# Fitting an antibody to a charged face of an acyl-CoA thioester hydrolase

On this face of an acyl-CoA thioester hydrolase from Lachnoclostridium, valines and a tyrosine lie on strands among basic side chains, with acidic loops close by. A binder has to cover the nonpolar patches while compensating any charged group that it strips of water. Here an antibody Fv is edited against that surface. All structures and binding outcomes below come from a model that predicts structure, and none is measured.

Target sequence: MKMEPYVRVTQYHETDQMGIINHINYIKWLEEARVDFLEKLGYGYEKSVEQGIDFAVLGISCRYLKMTRFRETVKIYVTGKVLKPMRMTLAYQVVGEDGSLRFTAESEHCYYSSAKGLPVALNKELPELYALMESCMEAEDGNS

Starting antibody: VH: DVQLQESGPSLVKPSQTLSLTCSVTGDSVSSGEWSWIRKFPGNRLEYMGYVPPLRNPLYNPSLKSRISITRDTSKNQYYLDLNSVTTEDTATYYCANVSLGYWGQGTLVTVSA VL: DIVLTQSPATLSVTPGNSVSLSCRASQSVIEVLHWYQQKSHESPRLLIKAASTRVSGIPSRFSGSGSGTDFTLSINSVETEDFGMYFCQQDIRTPLTFGGGTKLEIK

Structure prediction before any mutation:
Amino acid sequence: MKMEPYVRVTQYHETDQMGIINHINYIKWLEEARVDFLEKLGYGYEKSVEQGIDFAVLGISCRYLKMTRFRETVKIYVTGKVLKPMRMTLAYQVVGEDGSLRFTAESEHCYYSSAKGLPVALNKELPELYALMESCMEAEDGNS
Amino acid sequence: DVQLQESGPSLVKPSQTLSLTCSVTGDSVSSGEWSWIRKFPGNRLEYMGYVPPLRNPLYNPSLKSRISITRDTSKNQYYLDLNSVTTEDTATYYCANVSLGYWGQGTLVTVSA
Amino acid sequence: DIVLTQSPATLSVTPGNSVSLSCRASQSVIEVLHWYQQKSHESPRLLIKAASTRVSGIPSRFSGSGSGTDFTLSINSVETEDFGMYFCQQDIRTPLTFGGGTKLEIK
Repeated sequence: MKMEPYVRVTQYHETDQMGIINHINYIKWLEEARVDFLEKLGYGYEKSVEQGIDFAVLGISCRYLKMTRFRETVKIYVTGKVLKPMRMTLAYQVVGEDGSLRFTAESEHCYYSSAKGLPVALNKELPELYALMESCMEAEDGNS
Repeated sequence: DVQLQESGPSLVKPSQTLSLTCSVTGDSVSSGEWSWIRKFPGNRLEYMGYVPPLRNPLYNPSLKSRISITRDTSKNQYYLDLNSVTTEDTATYYCANVSLGYWGQGTLVTVSA
Repeated sequence: DIVLTQSPATLSVTPGNSVSLSCRASQSVIEVLHWYQQKSHESPRLLIKAASTRVSGIPSRFSGSGSGTDFTLSINSVETEDFGMYFCQQDIRTPLTFGGGTKLEIK
């Protein structure tokens, strides 16, 4: 399944004094994009509170490729890279309004149950969501 | 400077495939977001779809079963194929990078028997 | 689909006067709304991006405002070259959509 990107406008408070987006804000944008990605799969904030399962971040790796300025419209594409019952890896691409790639990242997650106080298997706890996430996996030859 | 130019037939018969080419100069089709938009009689604009850099196209759901957008980086072109056209597909077709404001001059395509 | 409703459909103005054009979205587009001008037999021309950011080369008499669902394009001291169609366009959700347009014409 092809997911539409998360779209936002960069804000003044995210820039340094020269109007260039400070590097840490790209990481904040990944969280925004992940929340949007899950919302589009029907697992938004309200549903996550209802079910009590959070996608806890275990690690992030990234590359800063080109600068982004204040008041740019950016698109953030989120895809599934690895999906396992207890773990997942998401891949991110931040694209500027000129279409250039600004930043790439990967994040690793577990599925944490607040009620049980431990990681759980997503395919058992939320099988419909797990099936939808399988349809979003990166492994297809989609760059042509 | 970036320039886009549409090319293709001006007349297509119902049930055939409408095929258009956009030639891009001054920028690479591999590094931008390249769109097809059409303007119907009566000034209504419809966004048909786009191809983002290094990713599969995103289409207007109303056209999803009939539309294909592809690119050829060696020729620096991208293409529209619209299958099973009807007279309701008569419109001026634009290629564009909408967010940066680059548009072709448009090509009128009439669908008639 | 996000529906963009522009009003009025036609706006008649004497050159030198100022006007405001409205665009209302059926759901929030935050600030991801753009304004275009299209004159007869020309391609659309981007005026304002992200609700309020004037594109380089666009005269300062054009300005945009708004966020969420309500947006305004303002033209101070309309000049004769400003007559034509004006469209708003949202770029936040697929399918990307345009408003029905406002025709700005000489009074």

Antibody residues carry HC or LC for the heavy or light chain, and all others belong to the target. Numbering is sequential along each chain and follows no antibody scheme. Each step edits the template, meaning the best design so far. Edits come in pairs, so an outcome belongs to the pair.

## The heavy-chain loops and their light-chain neighbours

Step 1 makes HC Y50W and HC L54S, both in the CDR-H2 loop, and predicted binding is weaker. In the template, HC Y50 grazes target P5, K75 and Y77, while HC L54 has no consistent partner. The model cannot place the variant reliably, so its new contacts are unknown. The starting design remains the template.

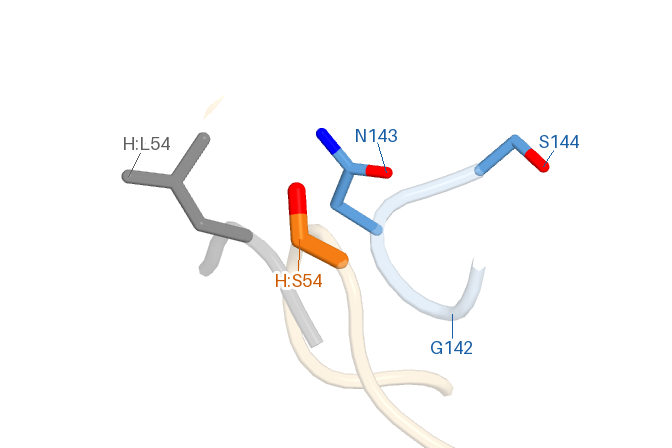
HC L54S overlaid on the template's pose near target G142, N143 and S144, with the old side chain gray, the new one orange and target residues blue. The close-ups each come from a single predicted structure, whose polar contacts are dashed; the discussion ignores those that don't recur across predictions.

Step 2 pairs HC L54M with HC R55G and is predicted to be harmful. HC R55 lies against target Y77 and hydrogen-bonds to Q93. Glycine has no side chain for either job and also loosens the backbone, a plausible cause, although the variant's position is too uncertain to confirm it. Neither edit is kept.

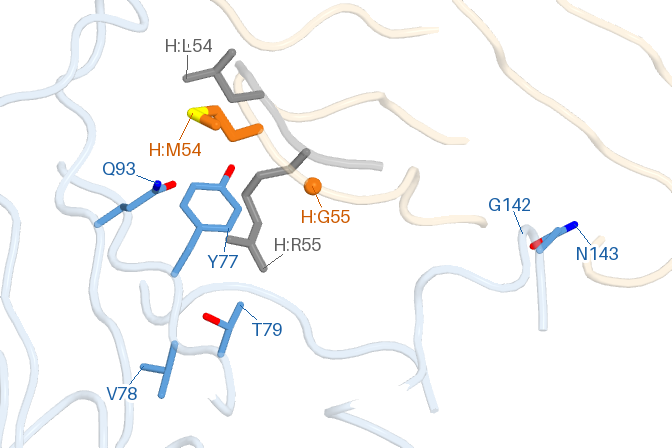
HC R55G and HC L54M near target Y77, T79, Q93 and N143.

With HC L100N and LC E31L, step 3 gives weaker predicted binding. HC L100, in CDR-H3, rests on target D98, and LC E31, in CDR-L1, forms a salt bridge with R71. No dependable complex emerges, but leucine cannot supply that charge, and asparagine offers less nonpolar surface for packing. The template stands.

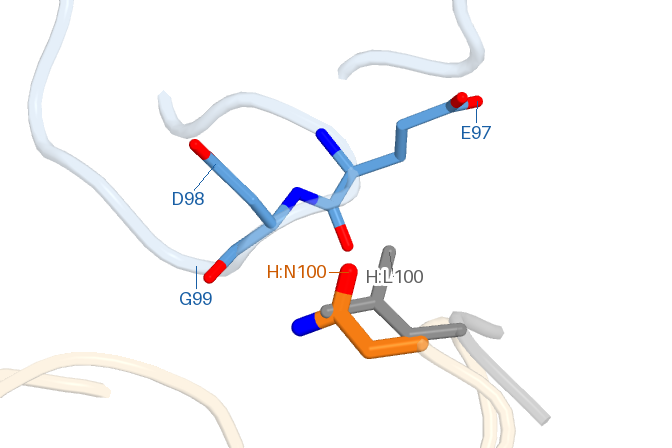
HC L100N beside target E97, D98 and G99.

Step 4 puts LC I92F and LC T94D into CDR-L3, a pair predicted to be harmful. LC I92 only brushes target V7, whereas LC T94 hydrogen-bonds to E4 through both backbone and side chain. Aspartate may repel that glutamate, though the model offers no clear arrangement to inspect. Both edits are dropped.

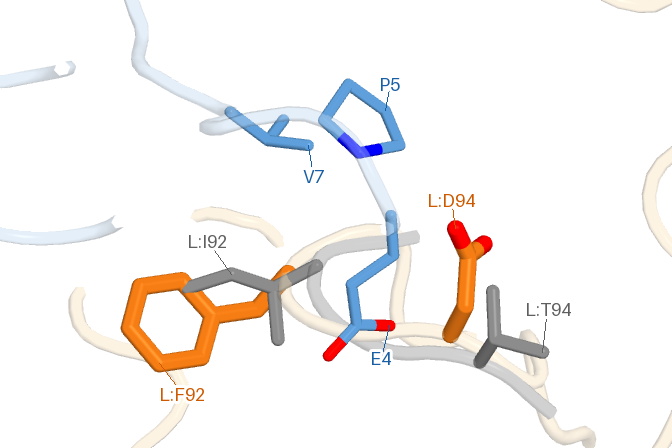
LC I92F and LC T94D overlaid on the template's pose near target E4, P5 and V7.

In step 5, HC Y50W and HC L100I weaken predicted binding and are set aside. Isoleucine branches closer to the backbone than leucine and may sit less well on target D98, while tryptophan may crowd the space near K75. With no reliable placement, these explanations cannot be separated.

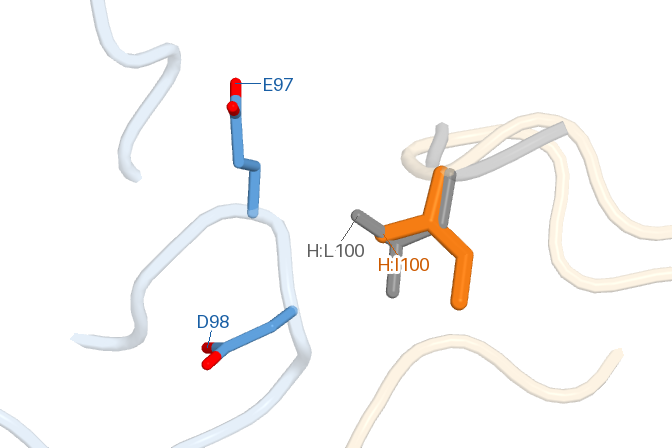
HC L100I overlaid on the template's pose beside target E97 and D98.

Step 6 combines HC Y50W with LC R93H, and predicted binding is again weaker. LC R93 sits near the like-charged target K40, so a mostly neutral histidine could ease repulsion, yet the variant finds no convincing fit. Every pair containing HC Y50W loses, which casts suspicion on tryptophan without isolating it. The template is unchanged.

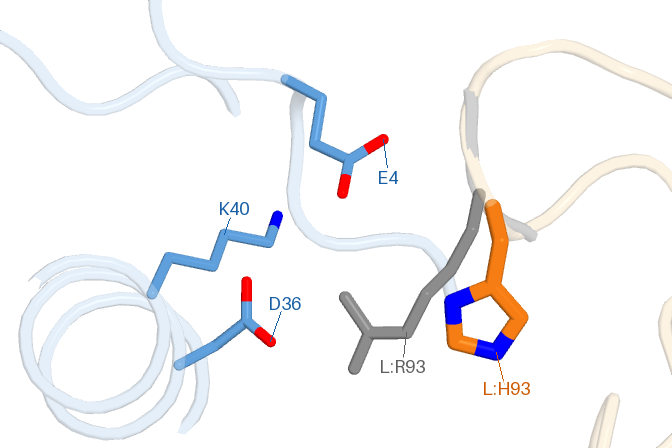
LC R93H overlaid on the template's pose near target E4, D36 and K40.

HC G32A and HC L100E, the edits of step 7, are predicted to be harmful. HC G32, in CDR-H1, skims target D98 and G99. The new contacts are unresolved, but glutamate in place of HC L100 would bring negative charge toward the acidic E97 and D98, a likely cost. The pair is discarded.

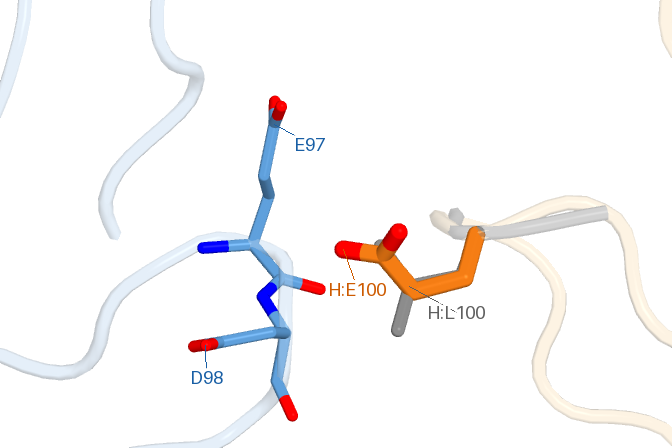
HC L100E overlaid on the template's pose beside target E97 and D98.

Step 8 introduces HC S31L and LC T94S, and predicted binding falls. HC S31 lightly touches target G99 and S100, where leucine may be too bulky. Serine preserves the hydroxyl of LC T94 but lacks its methyl group, which may help seat it against E4. The variant's geometry is too doubtful to test either idea, and neither edit stays.

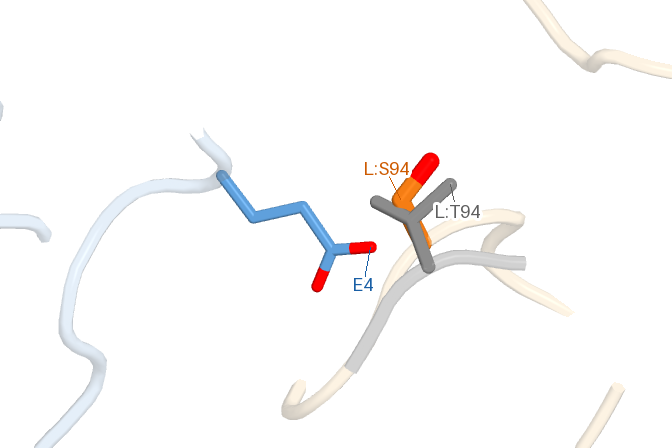
LC T94S beside target E4.

## Target K75 and the third light-chain loop

Step 9 makes HC E33M and LC D91I, with weaker predicted binding. Both original acids form salt bridges with target K75, and HC E33 also hydrogen-bonds to Y77. Nonpolar replacements would cover the lysine without balancing its charge, which may be why the model settles on no clear complex. The acids stay.

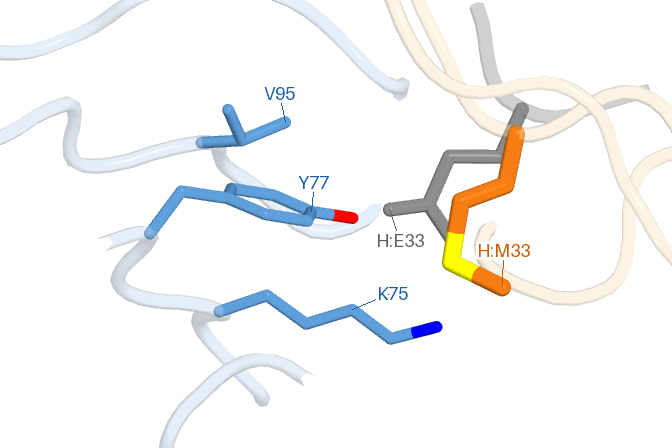
HC E33M overlaid on the template's pose near target K75, Y77 and V95.

Step 10, LC R93Y with LC T94P, is predicted to be harmful. Tyrosine removes the positive charge near target K40, but proline has neither a hydroxyl nor a backbone NH to offer E4. That loss is a reasonable suspect, though no trustworthy structure shows it. The starting design is still the template.

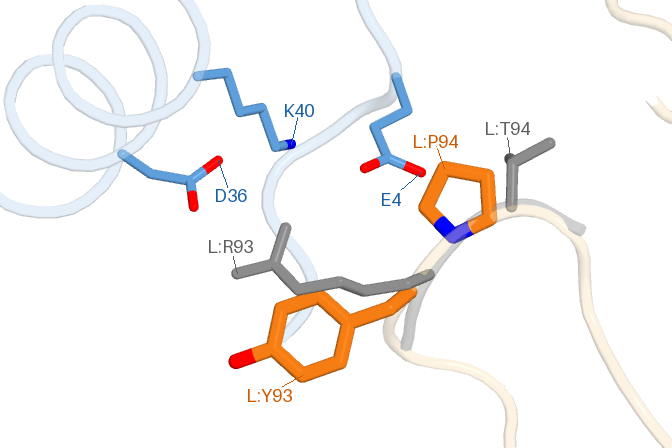
LC T94P and LC R93Y overlaid on the template's pose near target E4, D36 and K40.

## The second heavy-chain loop and the target's chain ends

Step 11 makes HC L54F and HC V98T, and predicted binding is stronger. Neither original residue has a steady target partner. The new phenylalanine just reaches D141 and N143, near the target's C terminus, the threonine makes no lasting contact, and HC P53 gains packing against G99. These small changes do not clearly explain the gain. Both edits enter the template.

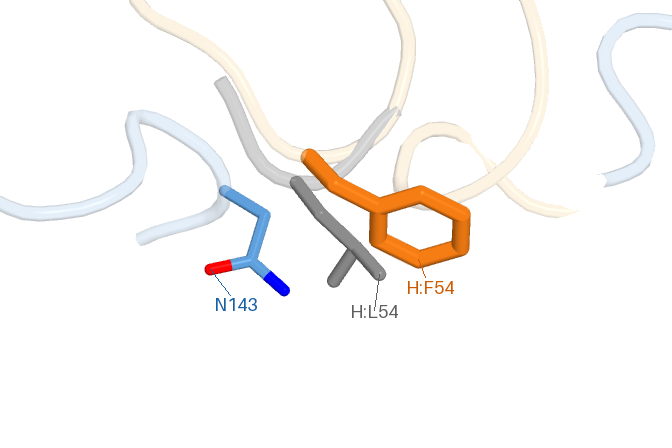
HC L54F beside target N143.

Step 12 pairs HC L58Y with HC S99G and is predicted to be helpful. Where leucine only grazes target E4 and P5, tyrosine lies against K2, P5 and Y77 and hydrogen-bonds to the backbone of M3. HC N56 also gains a backbone hydrogen bond to K2 and contact with D141. In exchange, glycine gives up the serine's hydrogen bond to the E97 backbone, and packing is lost between HC P53 and G99 and between LC T94 and E4. A broad ring with a polar tip plausibly outweighs those losses, although glycine may contribute too. The pair is carried forward.

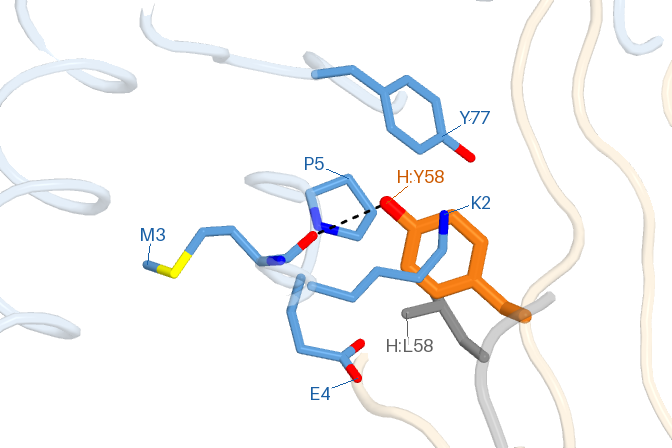
HC L58Y among target K2, M3, E4, P5 and Y77.

With HC Y50G and LC T53P, step 13 gives far weaker predicted binding. In the template, LC T53 of CDR-L2 hydrogen-bonds to target R71. Proline removes its hydroxyl and may distort the loop. HC Y50 touches the target only lightly, but removing its ring could leave neighbouring residues unsupported. The variant cannot be placed with confidence, and the template from step 12 stays.

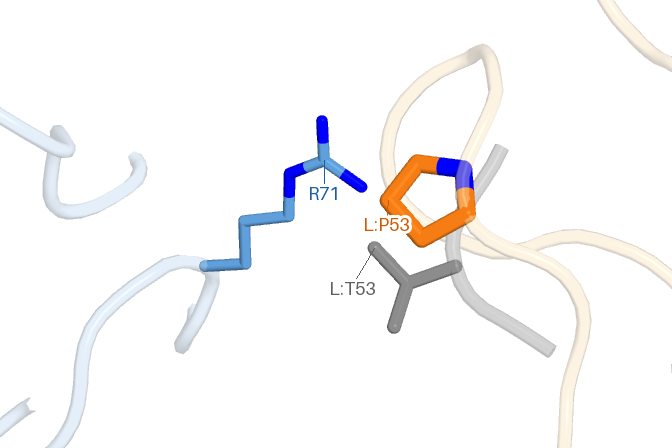
LC T53P beside target R71.

## Around the target's acidic loop

Step 14 combines the reversion HC G99S with HC L100G and is predicted to be harmful. Serine regains its hydrogen bond to the target E97 backbone and packs against that residue, but glycine merely skims E97 and D98, losing the leucine's packing. Contacts of HC N56 with D141 and LC A50 with V9 also disappear. The restored bond apparently cannot make up for these losses, so neither edit is kept.

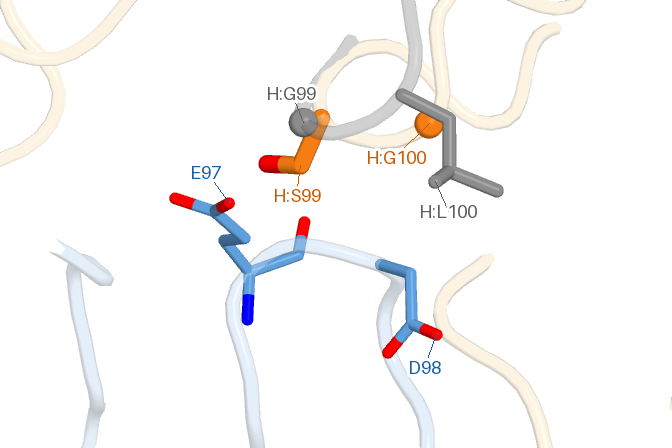
HC L100G and HC G99S beside target E97 and D98.

In step 15, HC G32M and HC N56S strengthen predicted binding. Methionine lies across target D98 and S100, where glycine offers only a light touch on the loop. Next to it, HC E33 gains packing and a backbone-to-backbone hydrogen bond with target G99, while LC V32 picks up T73. HC S56 hydrogen-bonds to K2, replacing the asparagine's backbone bond and giving up its packing on D141. A closer fit along the acidic loop seems the likeliest explanation. Both edits join the template.

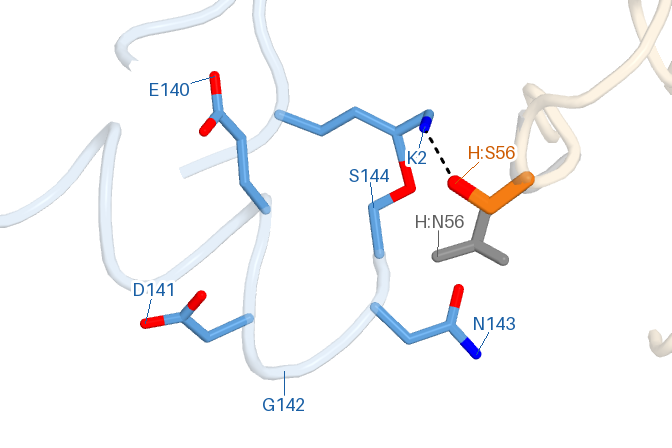
HC N56S near target K2 and the stretch from E140 to S144.

Step 16 makes HC E33V and LC L96Y, and predicted binding is weaker. Valine keeps the backbone bond and packing with target G99 but loses the salt bridge to K75. Tyrosine hydrogen-bonds to that lysine, which leucine hardly reaches, and so does the LC D91 backbone. HC M32 gains contact with G99 and HC P53 with L101. However, HC R55 loses its hydrogen bond to Q93, and R71 loses its salt bridge with LC E31 and its bond to the LC A50 backbone. Neutral partners appear not to replace a charge at K75, though the losses elsewhere may matter as much. The pair is dropped.

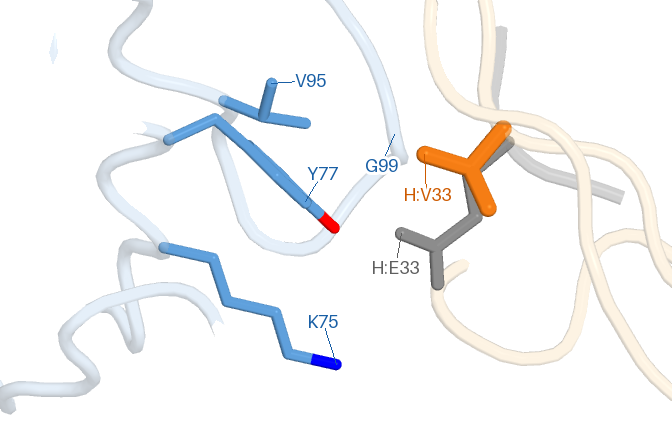
HC E33V near target K75, Y77, V95 and G99.

## The whole interface

The best design is the template from step 15, carrying HC G32M, HC L54F, HC N56S, HC L58Y, HC V98T and HC S99G with an unchanged light chain. Its predicted binding is far stronger than that of the start, and its interface is modelled with moderate confidence.

Final antibody: VH: DVQLQESGPSLVKPSQTLSLTCSVTGDSVSSMEWSWIRKFPGNRLEYMGYVPPFRSPYYNPSLKSRISITRDTSKNQYYLDLNSVTTEDTATYYCANTGLGYWGQGTLVTVSA VL: DIVLTQSPATLSVTPGNSVSLSCRASQSVIEVLHWYQQKSHESPRLLIKAASTRVSGIPSRFSGSGSGTDFTLSINSVETEDFGMYFCQQDIRTPLTFGGGTKLEIK

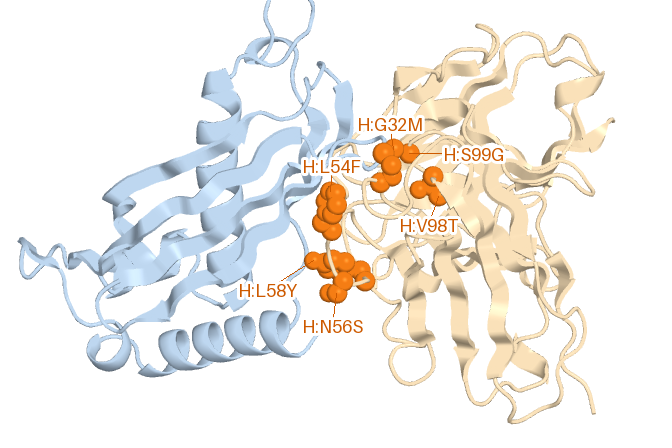
The final complex, with the target pale blue, the antibody pale orange and side chains that differ from the start as orange spheres.

The predictions favor opposite charges facing the target's charged side chains: HC E33 and LC D91 at K75, LC E31 at R71, and the untested framework residue LC K49 at E97. They also favor hydrogen-bonding side chains around the edges, with LC T94 at E4, HC R55 at Q93 and HC S56 at K2.

For packing, they favor large side chains where the starting antibody makes little contact. In the final model, aromatic HC Y58 covers K2, P5 and Y77, HC F54 meets L101, and flexible HC M32 joins HC L100 against D98. Smaller nonpolar residues cover the strands, with HC P52 on Y77, HC P53 on V95, and LC V32 and LC I92 on V7.

The predictions disfavor removing the acids that face K75 or R71, adding acids beside E4 or D98, and replacing HC Y50, HC L100 or LC T94, even with the close relatives tried. Glycine at HC R55 and proline at LC T53 are also suspect. Because every edit is tested with a partner, these preferences are inferences, but together they favor keeping the charge pairs intact and extending the packing around them.